Antibody variants against a SAM domain-containing protein

The target was a SAM domain-containing protein from Endopterygota: MVEEVVNTNNKSKNRTARPRPVYLWNVLDVQKWLRRHCSDYYQSYHEKFLYHDITGRALLRLNENILMRLGIEDKEHRMDIWREIMKLHLKTDILEIRDIERRNNMNYD

The starting Fv, numbered sequentially along its heavy (H:) and light (L:) chains, was: VH: EVQLVQSGAEVKKPGASVKVSCKASGYTFTYFAIHWVRQAPGQGLEWIGGILPHNGETFYRRKFQGRVTMTADTSTSTVYMELSSLRSEDTAVYYCARFSVDEDGSAYWGQGTLVTVSS VL: DVQVTQSPSSLSASVGDRVTITCRSSESVLFYFNEYDLSWYLHKPGKAPQLLIYEASKRASGVPDRFSGSGSGTDFTLTISSLQPEDFATYYCQQYEGGIWTFGQGTKVEIK

The two are predicted to dock like this:
């Protein structure tokens, strides 16, 4: 039985949810992330991210020291924001692992 | 209260340009993009582009690339959309909009500006 | 460019009917773990579009609970559980990605 053509249809591929990688986020996407996931700090600090044109690519490179240079002087606030950034790194890794598994499943040995 | 107030209706000849304004109030102007959407008679909604007032970054639909220019004046909290080389199919109602997922799930639209292109 | 396709293009229904409109995107609308940048609008001639649903399933402020949104990935639906006379309008889905808005072609709902 070789009529399993439907499984190779690009339509099936298009139905699988894949979030946009964080490194493709623009300034507006970073602002949205701050508002939704760093909500305690959004009003205080979103302007600093906006002023420095922080994209997703830049966001992933931030650490506590860079957050201080952006003007986030409270250590507790920097650590809280940095924890949310580390969650983005983890989520990115999970998505990459799922990509590797999907590619392996496409190879019928 | 977030408000977007647009300039008045325009009548233009083919080949001319039109510049529509959108004045924002009730929020910090530089925090959100302003987008432009049009609807020609009998047609659906068509996104034209958007601008981030903070740094002037623009995003244009490819169809309008080369004919549209969006600018922001932070001193007056006003966005402008200029469309050049007008044709009859550019006759439409033009809306500015700020889409923001705020705490109450609201979106904000200007009242619309009718642009008529006729000989 | 992202393509967004609605189905059907139009429909006729009676007051009280359950109406379902579908929206399909050529690319994923997933932004961040279980967050989808897909919205539904109601549009009547001479008025600005009205937001009904944002983030795929959240009702906008003041929107009656007969309106609901669902879906994931690239496939989404708007459901009107019991059509009312004021629901005669054209409905649009809209995807956001990276500053870009993409509207579906619209679904005109006509009341018999």
């Amino acid at each position: 039985m070789v009529e399993e053509v439907v499984n190779t249809n690009n339509k099936s591929k298009n139905r699988t949810a894949r979030p946009r990688p964080v490194y493709l986020w623009n300034v507006l996407d970073v602002q949205k992330w701050l508002r939704r996931h760093c909500s305690d700090y959004y009003q205080s600090y979103h302007e600093k991210f906006l002023y420095h044109d922080i994209t997703g690519r830049a966001l992933l490179r931030l650490n506590e020291n860079i957050l201080m240079r952006l003007g986030i002087e409270d250590k507790e606030h920097r650590m809280d924001i940095w924890r949310e950034i580390m969650k983005l790194h983890l989520k990115t890794d999970i998505l990459e692992i799922r990509d590797i598994e999907r590619r392996n499943n496409m190879n019928y040995d | 209260e977030v408000q977007l107030v647009q300039s008045g209706a325009e009548v233009k000849k083919p080949g001319a340009s039109v510049k529509v304004s959108c004045k924002a109030s009730g929020y910090t102007f530089t925090y959100f993009a302003i987008h432009w959407v049009r609807q020609a008679p009998g047609q659906g909604l068509e996104w034209i582009g958007g601008i981030l007032p903070h740094n002037g970054e623009t995003f244009y639909r490819r169809k309008f690339q080369g004919r549209v220019t969006m600018t922001a004046d932070t001193s007056t909290s006003t966005v402008y959309m200029e469309l050049s080389s007008l044709r009859s199919e550019d006759t439409a109602v033009y809306y500015c909009a700020r889409f923001s997922v705020d705490e109450d799930g609201s979106a904000y639209w200007g009242q619309g500006t009718l642009v008529t292109v006729s000989s | 460019d992202v393509q967004v396709t609605q189905s059907p293009s139009s429909l006729s229904a009676s007051v009280g009917d359950r109406v379902t409109i579908t929206c399909r995107s050529s690319e994923s609308v997933l932004f961040y773990f279980n967050e989808y940048d897909l919205s539904w609008y109601l549009h009547k001639p001479g008025k600005a579009p009205q937001l009904l649903i944002y983030e795929a399933s959240k009702r906008a402020s003041g929107v009656p609970d007969r309106f609901s949104g669902s879906g994931s990935g690239t496939d989404f639906t708007l459901t009107i559980s019991s059509l009312q006379p004021e629901d005669f309008a054209t409905y649009y889905c809209q995807q956001y990605e990276g500053g870009i808005w993409t509207f579906g072609q619209g679904t005109k709902v006509e009341i018999k």

Every structure and binding outcome here was computed rather than measured.

The first mutant, H:Phe59→Leu with L:Ser28→Leu, was predicted to diminish binding. The phenylalanine had grazed target Asn26 and Leu28, and the serine target Ala17 and Arg18. No reliable pose emerged, and such light contacts explained little.

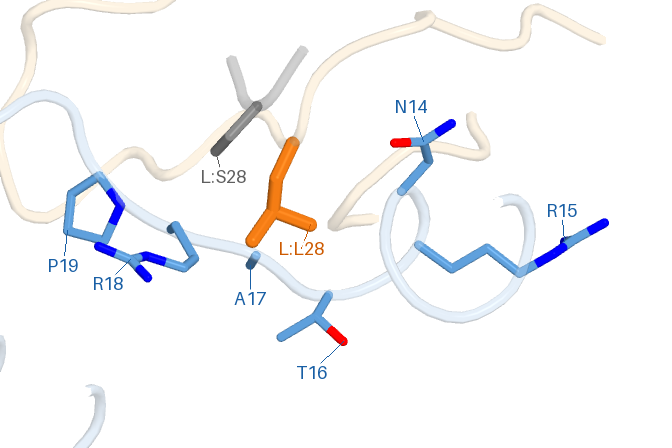
L:Ser28→Leu is overlaid on the earlier pose near target Ala17 and Arg18, with the old side chain gray, the new orange and the target blue. These views use one predicted model apiece and draw its polar contacts as dashes; some don't hold up in repeat predictions, and the text doesn't count them.

Pairing L:Phe33→Gln with L:Asp37→Trp also diminished predicted binding. The ring had rested against target Lys91, and the aspartate had formed a salt bridge with target Lys32. The new arrangement was uncertain, but tryptophan could not have supplied that charge.

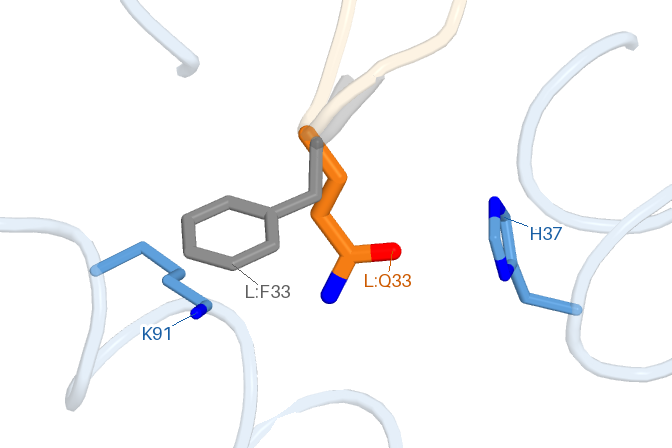
L:Phe33→Gln is shown with target His37 and Lys91.

H:Tyr31→His with H:His54→Trp was predicted to diminish binding. The original pair had covered target His46, Glu47, Leu50 and Tyr51, hydrogen bonding to Glu47 and the Leu50 backbone. Resizing the rings may have spoiled those bonds, though the mutant could not be placed reliably.

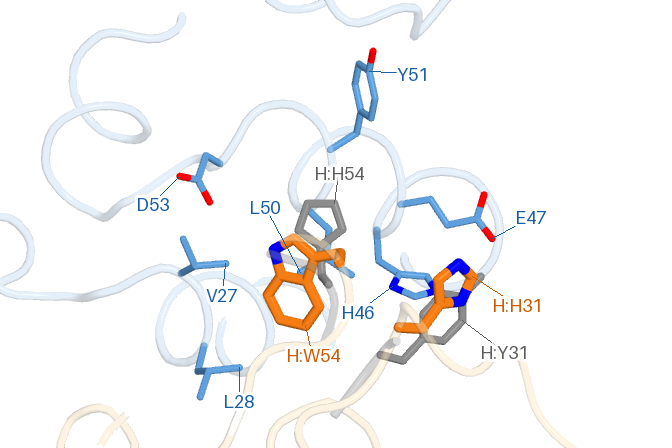
H:Tyr31→His and H:His54→Trp appear beside target Glu47, Leu50 and Tyr51.

With L:Leu30→His and L:Gly99→Ile, modelled binding diminished. The leucine had lain against target Arg18 and Pro19, pairing backbones with Arg20, while the glycine had skimmed target Asn26 and Leu28. Added polarity or crowding could have been responsible, but no dependable pose showed which.

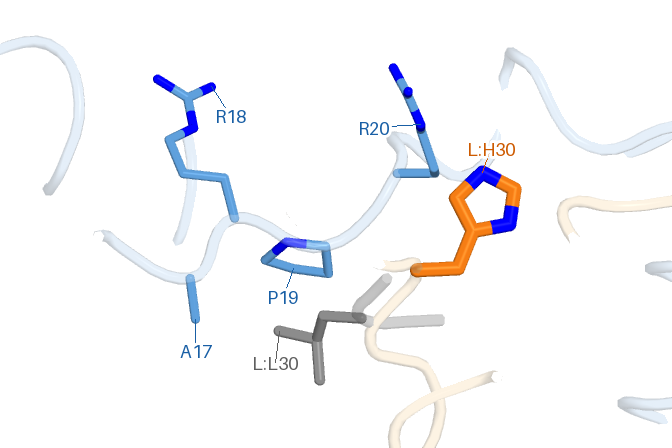
L:Leu30→His is overlaid on the earlier pose beside target Arg18, Pro19 and Arg20.

The swaps H:Asp102→Lys and L:Glu97→Asp were expected to diminish binding. H:Asp102 had sat near target Arg35, and L:Glu97 had bridged to target Arg20. The geometry was unresolved, but lysine might have repelled one arginine while the shorter acid fell short of the other.

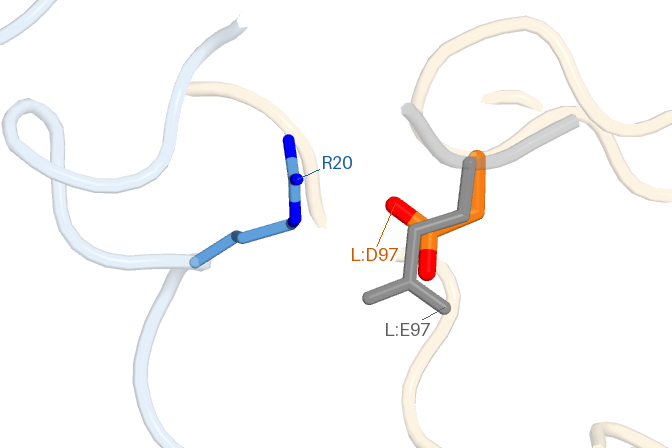
L:Glu97→Asp is shown with target Arg20.

Combining H:Asn55→Arg and L:Ser28→Trp diminished computed binding. The asparagine had hydrogen bonded to target Asp53, and the serine had brushed the target loop at Ala17. Arginine might seem suited to an aspartate, but both swaps added bulk, and no trustworthy pose showed how it would fit.

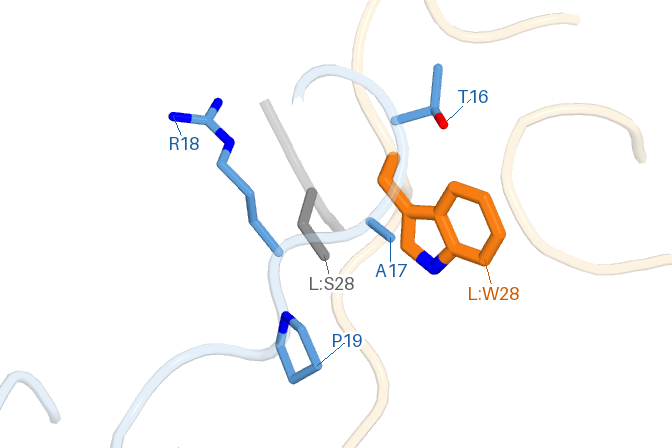
L:Ser28→Trp appears near target Ala17, Arg18 and Pro19.

H:Val101→Met with L:Tyr32→Glu was predicted to diminish binding. The valine backbone had hydrogen bonded to target Arg35, and the tyrosine had nestled among target Trp25, His37, Leu88 and Lys91. A carboxylate may have been costly on that partly nonpolar patch, although its placement was uncertain.

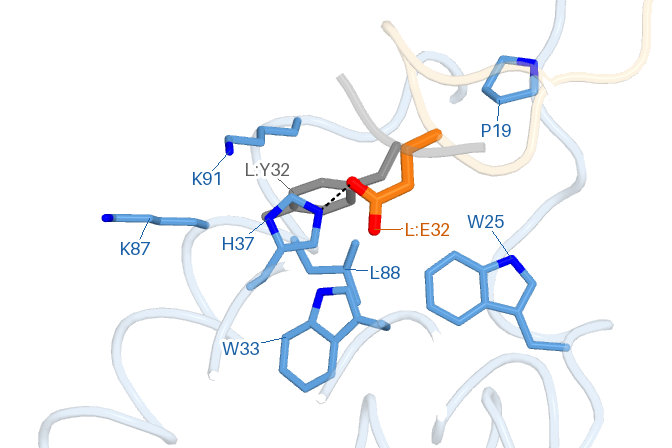
L:Tyr32→Glu is shown among target Trp25, His37, Leu88 and Lys91.

H:Val101→Asp with L:Tyr32→Gln was predicted to boost binding greatly, and this mutant became the baseline. Where valine had offered only a backbone bond, aspartate formed salt bridges with target Arg35 and Arg36 and leaned on Lys32. Glutamine kept only the packing against target Trp25, and the L:Gly98 backbone gained a hydrogen bond to target Asp29. Matching an acid to this basic helix was a plausible explanation, though neither swap was tested alone.

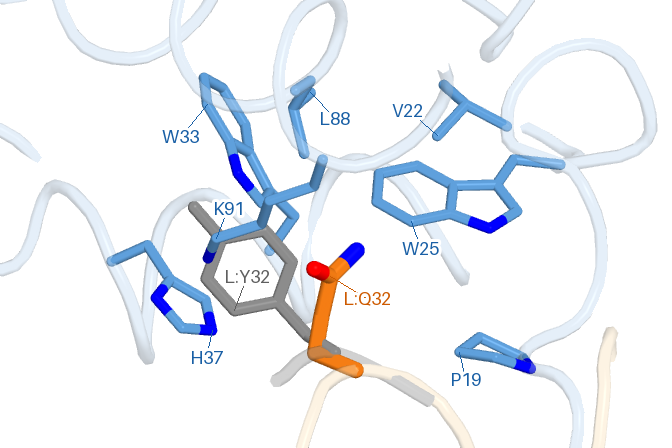
L:Tyr32→Gln is shown among target Trp25, His37, Leu88 and Lys91.

Against that baseline, H:Asn55→Glu with H:Phe59→Leu sharply diminished predicted binding. The asparagine had bonded to target Asp53, and the phenylalanine had by then settled against target Leu28. With no convincing pose, repulsion between acids and lost nonpolar contact remained conjectures.

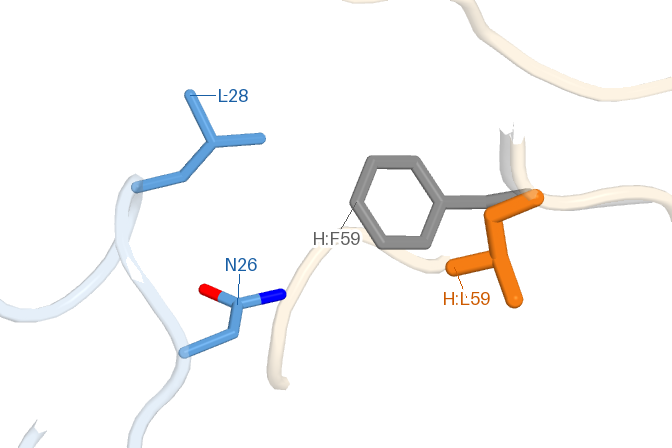
H:Phe59→Leu is overlaid on the earlier pose beside target Asn26 and Leu28.

Together, H:Asp101→Glu and L:Gly98→Ser boosted predicted binding, and both entered the baseline. Glycine had bonded to target Asn26 and Asp29 through its backbone. Serine kept the Asn26 bond and could use its hydroxyl, hydrogen bonding to target Arg20 and Asp29. The glutamate showed only a backbone bond to target Arg35 in place of the aspartate's salt bridges, so its contacts did not explain the gain.

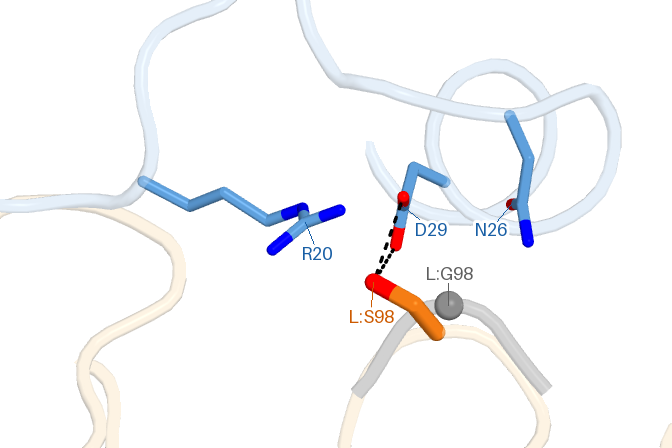
L:Gly98→Ser appears with target Arg20, Asn26 and Asp29.

L:Leu30→Ala with L:Gln32→Tyr was expected to diminish binding. Tyrosine reached beyond target Trp25 to Trp33, His37, Leu88 and Lys91. Alanine, however, kept only target Pro19, losing Ala17, Arg18 and the backbone bond to Arg20. The looser hold on that loop may have outweighed the added aromatic packing.

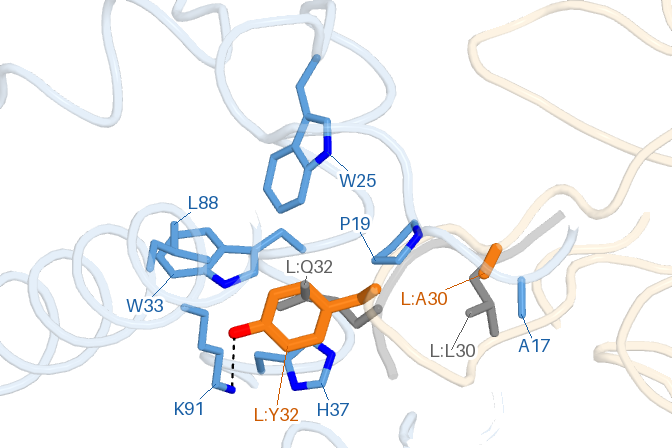
L:Leu30→Ala and L:Gln32→Tyr are shown with target Pro19, Trp25, Trp33 and His37.

For L:Ser28→Leu with L:Phe31→Tyr, computed binding diminished steeply. The serine had touched target Ala17, and the phenylalanine had fitted among target Trp25, Asp29, Lys32 and Trp33. That site may have lacked room for a hydroxyl, but the pose was unreliable, and the same leucine swap had featured in an earlier loss.

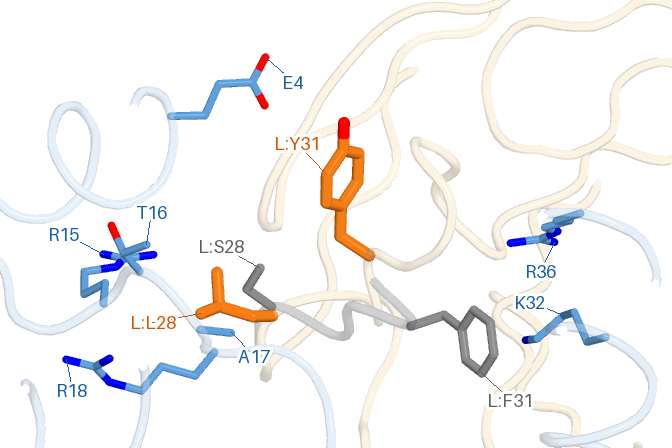
L:Ser28→Leu and L:Phe31→Tyr are overlaid on the earlier pose near target Ala17, Arg18, Lys32 and Arg36.

L:Gln32→Tyr with L:Tyr96→Glu was predicted to boost binding, and both swaps joined the baseline. L:Tyr32 again spread from target Trp25 across Trp33, His37, Leu88 and Lys91, this time with L:Leu30 retained. L:Glu96 replaced glancing contacts at target Leu28 and Lys32 with a salt bridge to Lys32. Elsewhere, H:Thr30 met target Tyr51 and H:Asp102 bridged to target Arg35. Both packing and charge pairing could have contributed.

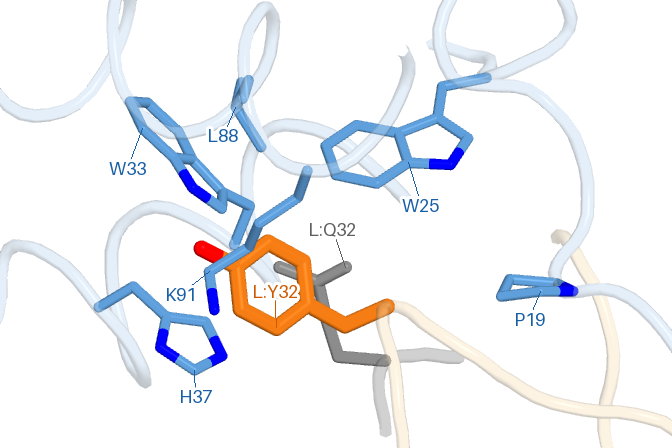
L:Gln32→Tyr appears among target Trp25, Trp33, His37, Leu88 and Lys91.

Introducing H:Leu52→Arg and L:Tyr32→Gly greatly diminished modelled binding. Arginine preserved the leucine's contacts with target Val27 and Leu28 and added a salt bridge to Asp53. Glycine scarcely reached target Pro19 and Trp25, and H:Thr30 lost target Tyr51. Vacating the tyrosine's patch seemed the likelier cost, though the arginine could not be cleared.

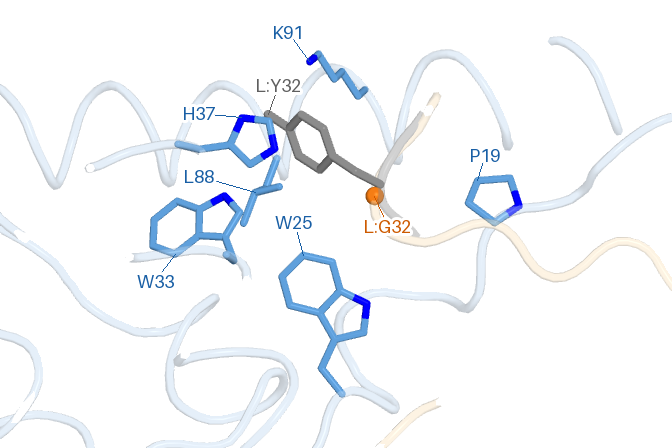
L:Tyr32→Gly is shown with target Pro19, Trp25, Trp33 and His37.

The pair L:Leu30→Tyr and L:Glu35→Pro was predicted to diminish binding. Tyrosine lay against target Ala17 and Pro19 but lacked the backbone bond to Arg20. Proline touched target Arg36 and made a backbone bond to it, while giving up the glutamate's salt bridge there and its hydrogen bond to target His37. Either set of losses could have mattered.

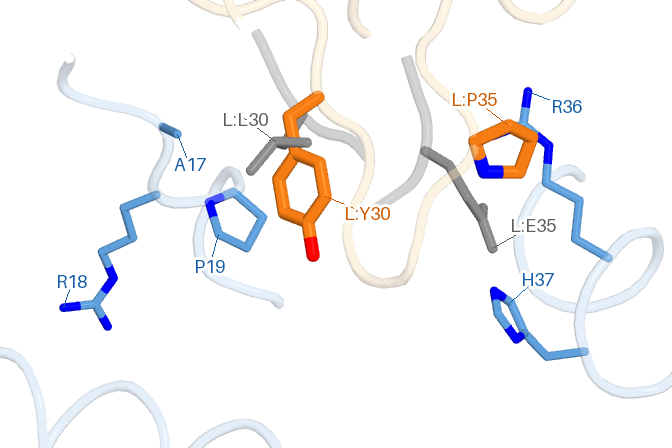
L:Leu30→Tyr and L:Glu35→Pro appear with target Ala17, Pro19, Arg36 and His37.

L:Tyr32→Asn with L:Gly99→Ser left predicted binding essentially unchanged, and the baseline stood. Asparagine traded the ring's packing for hydrogen bonds to target His37 and Lys91. Serine bonded to target Asn26, where glycine had only skimmed Leu28. Meanwhile, L:Glu96 came close to the like charge of target Asp29, and H:Ala33 lost target Leu28, so gains and losses may have cancelled.

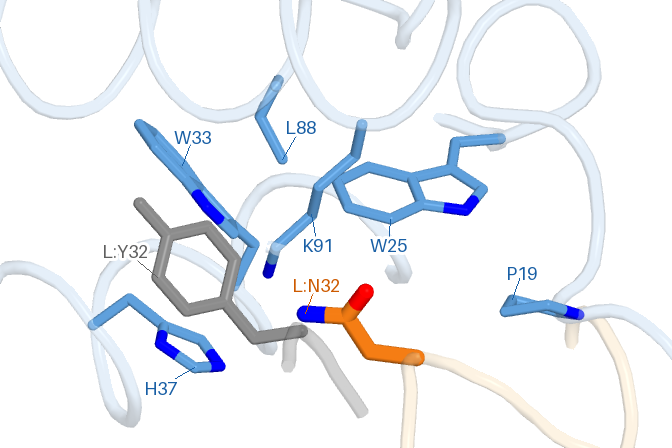
L:Tyr32→Asn is shown with target Trp25, His37 and Lys91.

The best design overall carried H:Val101→Glu, L:Tyr96→Glu and L:Gly98→Ser, which together were predicted to boost binding greatly over the start, with a confidently modelled interface: VH: EVQLVQSGAEVKKPGASVKVSCKASGYTFTYFAIHWVRQAPGQGLEWIGGILPHNGETFYRRKFQGRVTMTADTSTSTVYMELSSLRSEDTAVYYCARFSEDEDGSAYWGQGTLVTVSS VL: DVQVTQSPSSLSASVGDRVTITCRSSESVLFYFNEYDLSWYLHKPGKAPQLLIYEASKRASGVPDRFSGSGSGTDFTLTISSLQPEDFATYYCQQEESGIWTFGQGTKVEIK

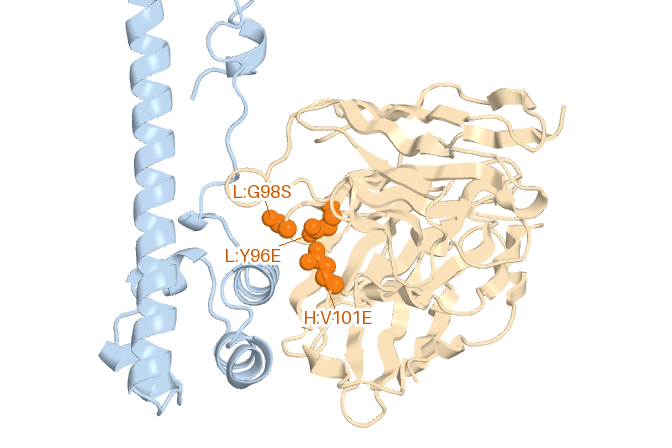
The whole complex shows the target in pale blue and the binder in pale orange, with side chains that differ from the start as orange spheres.

The predictions favored acidic side chains facing the target's basic residues. In the best design, H:Glu101 bridged to target Arg35 and Arg36, while H:Asp102, L:Glu35, L:Asp37, L:Glu55 and L:Glu96 completed the network around those arginines and Lys32. L:Glu97 paired with target Arg20, beside a small hydrogen-bonding serine at L:98.

They also favored leucine at L:30 along the target's Pro19 loop, phenylalanine at L:31 and L:33, and tyrosine at L:32 against target Trp25 and Trp33, although neutral amides at L:32 were tolerated alongside other swaps. On the heavy chain, nonpolar H:Ala33, H:Leu52 and H:Phe59 covered target Leu28, while H:Tyr31, H:His54 and H:Asn55 supplied hydrogen bonds from target Glu47 to Asp53.

Because swaps came in pairs, the cautions were less certain. The predictions disfavored mutants that removed interface acids, put glycine or glutamate at L:32, placed a charge at H:55, enlarged L:Ser28, or replaced L:Leu30, L:Phe31 or H:Phe59.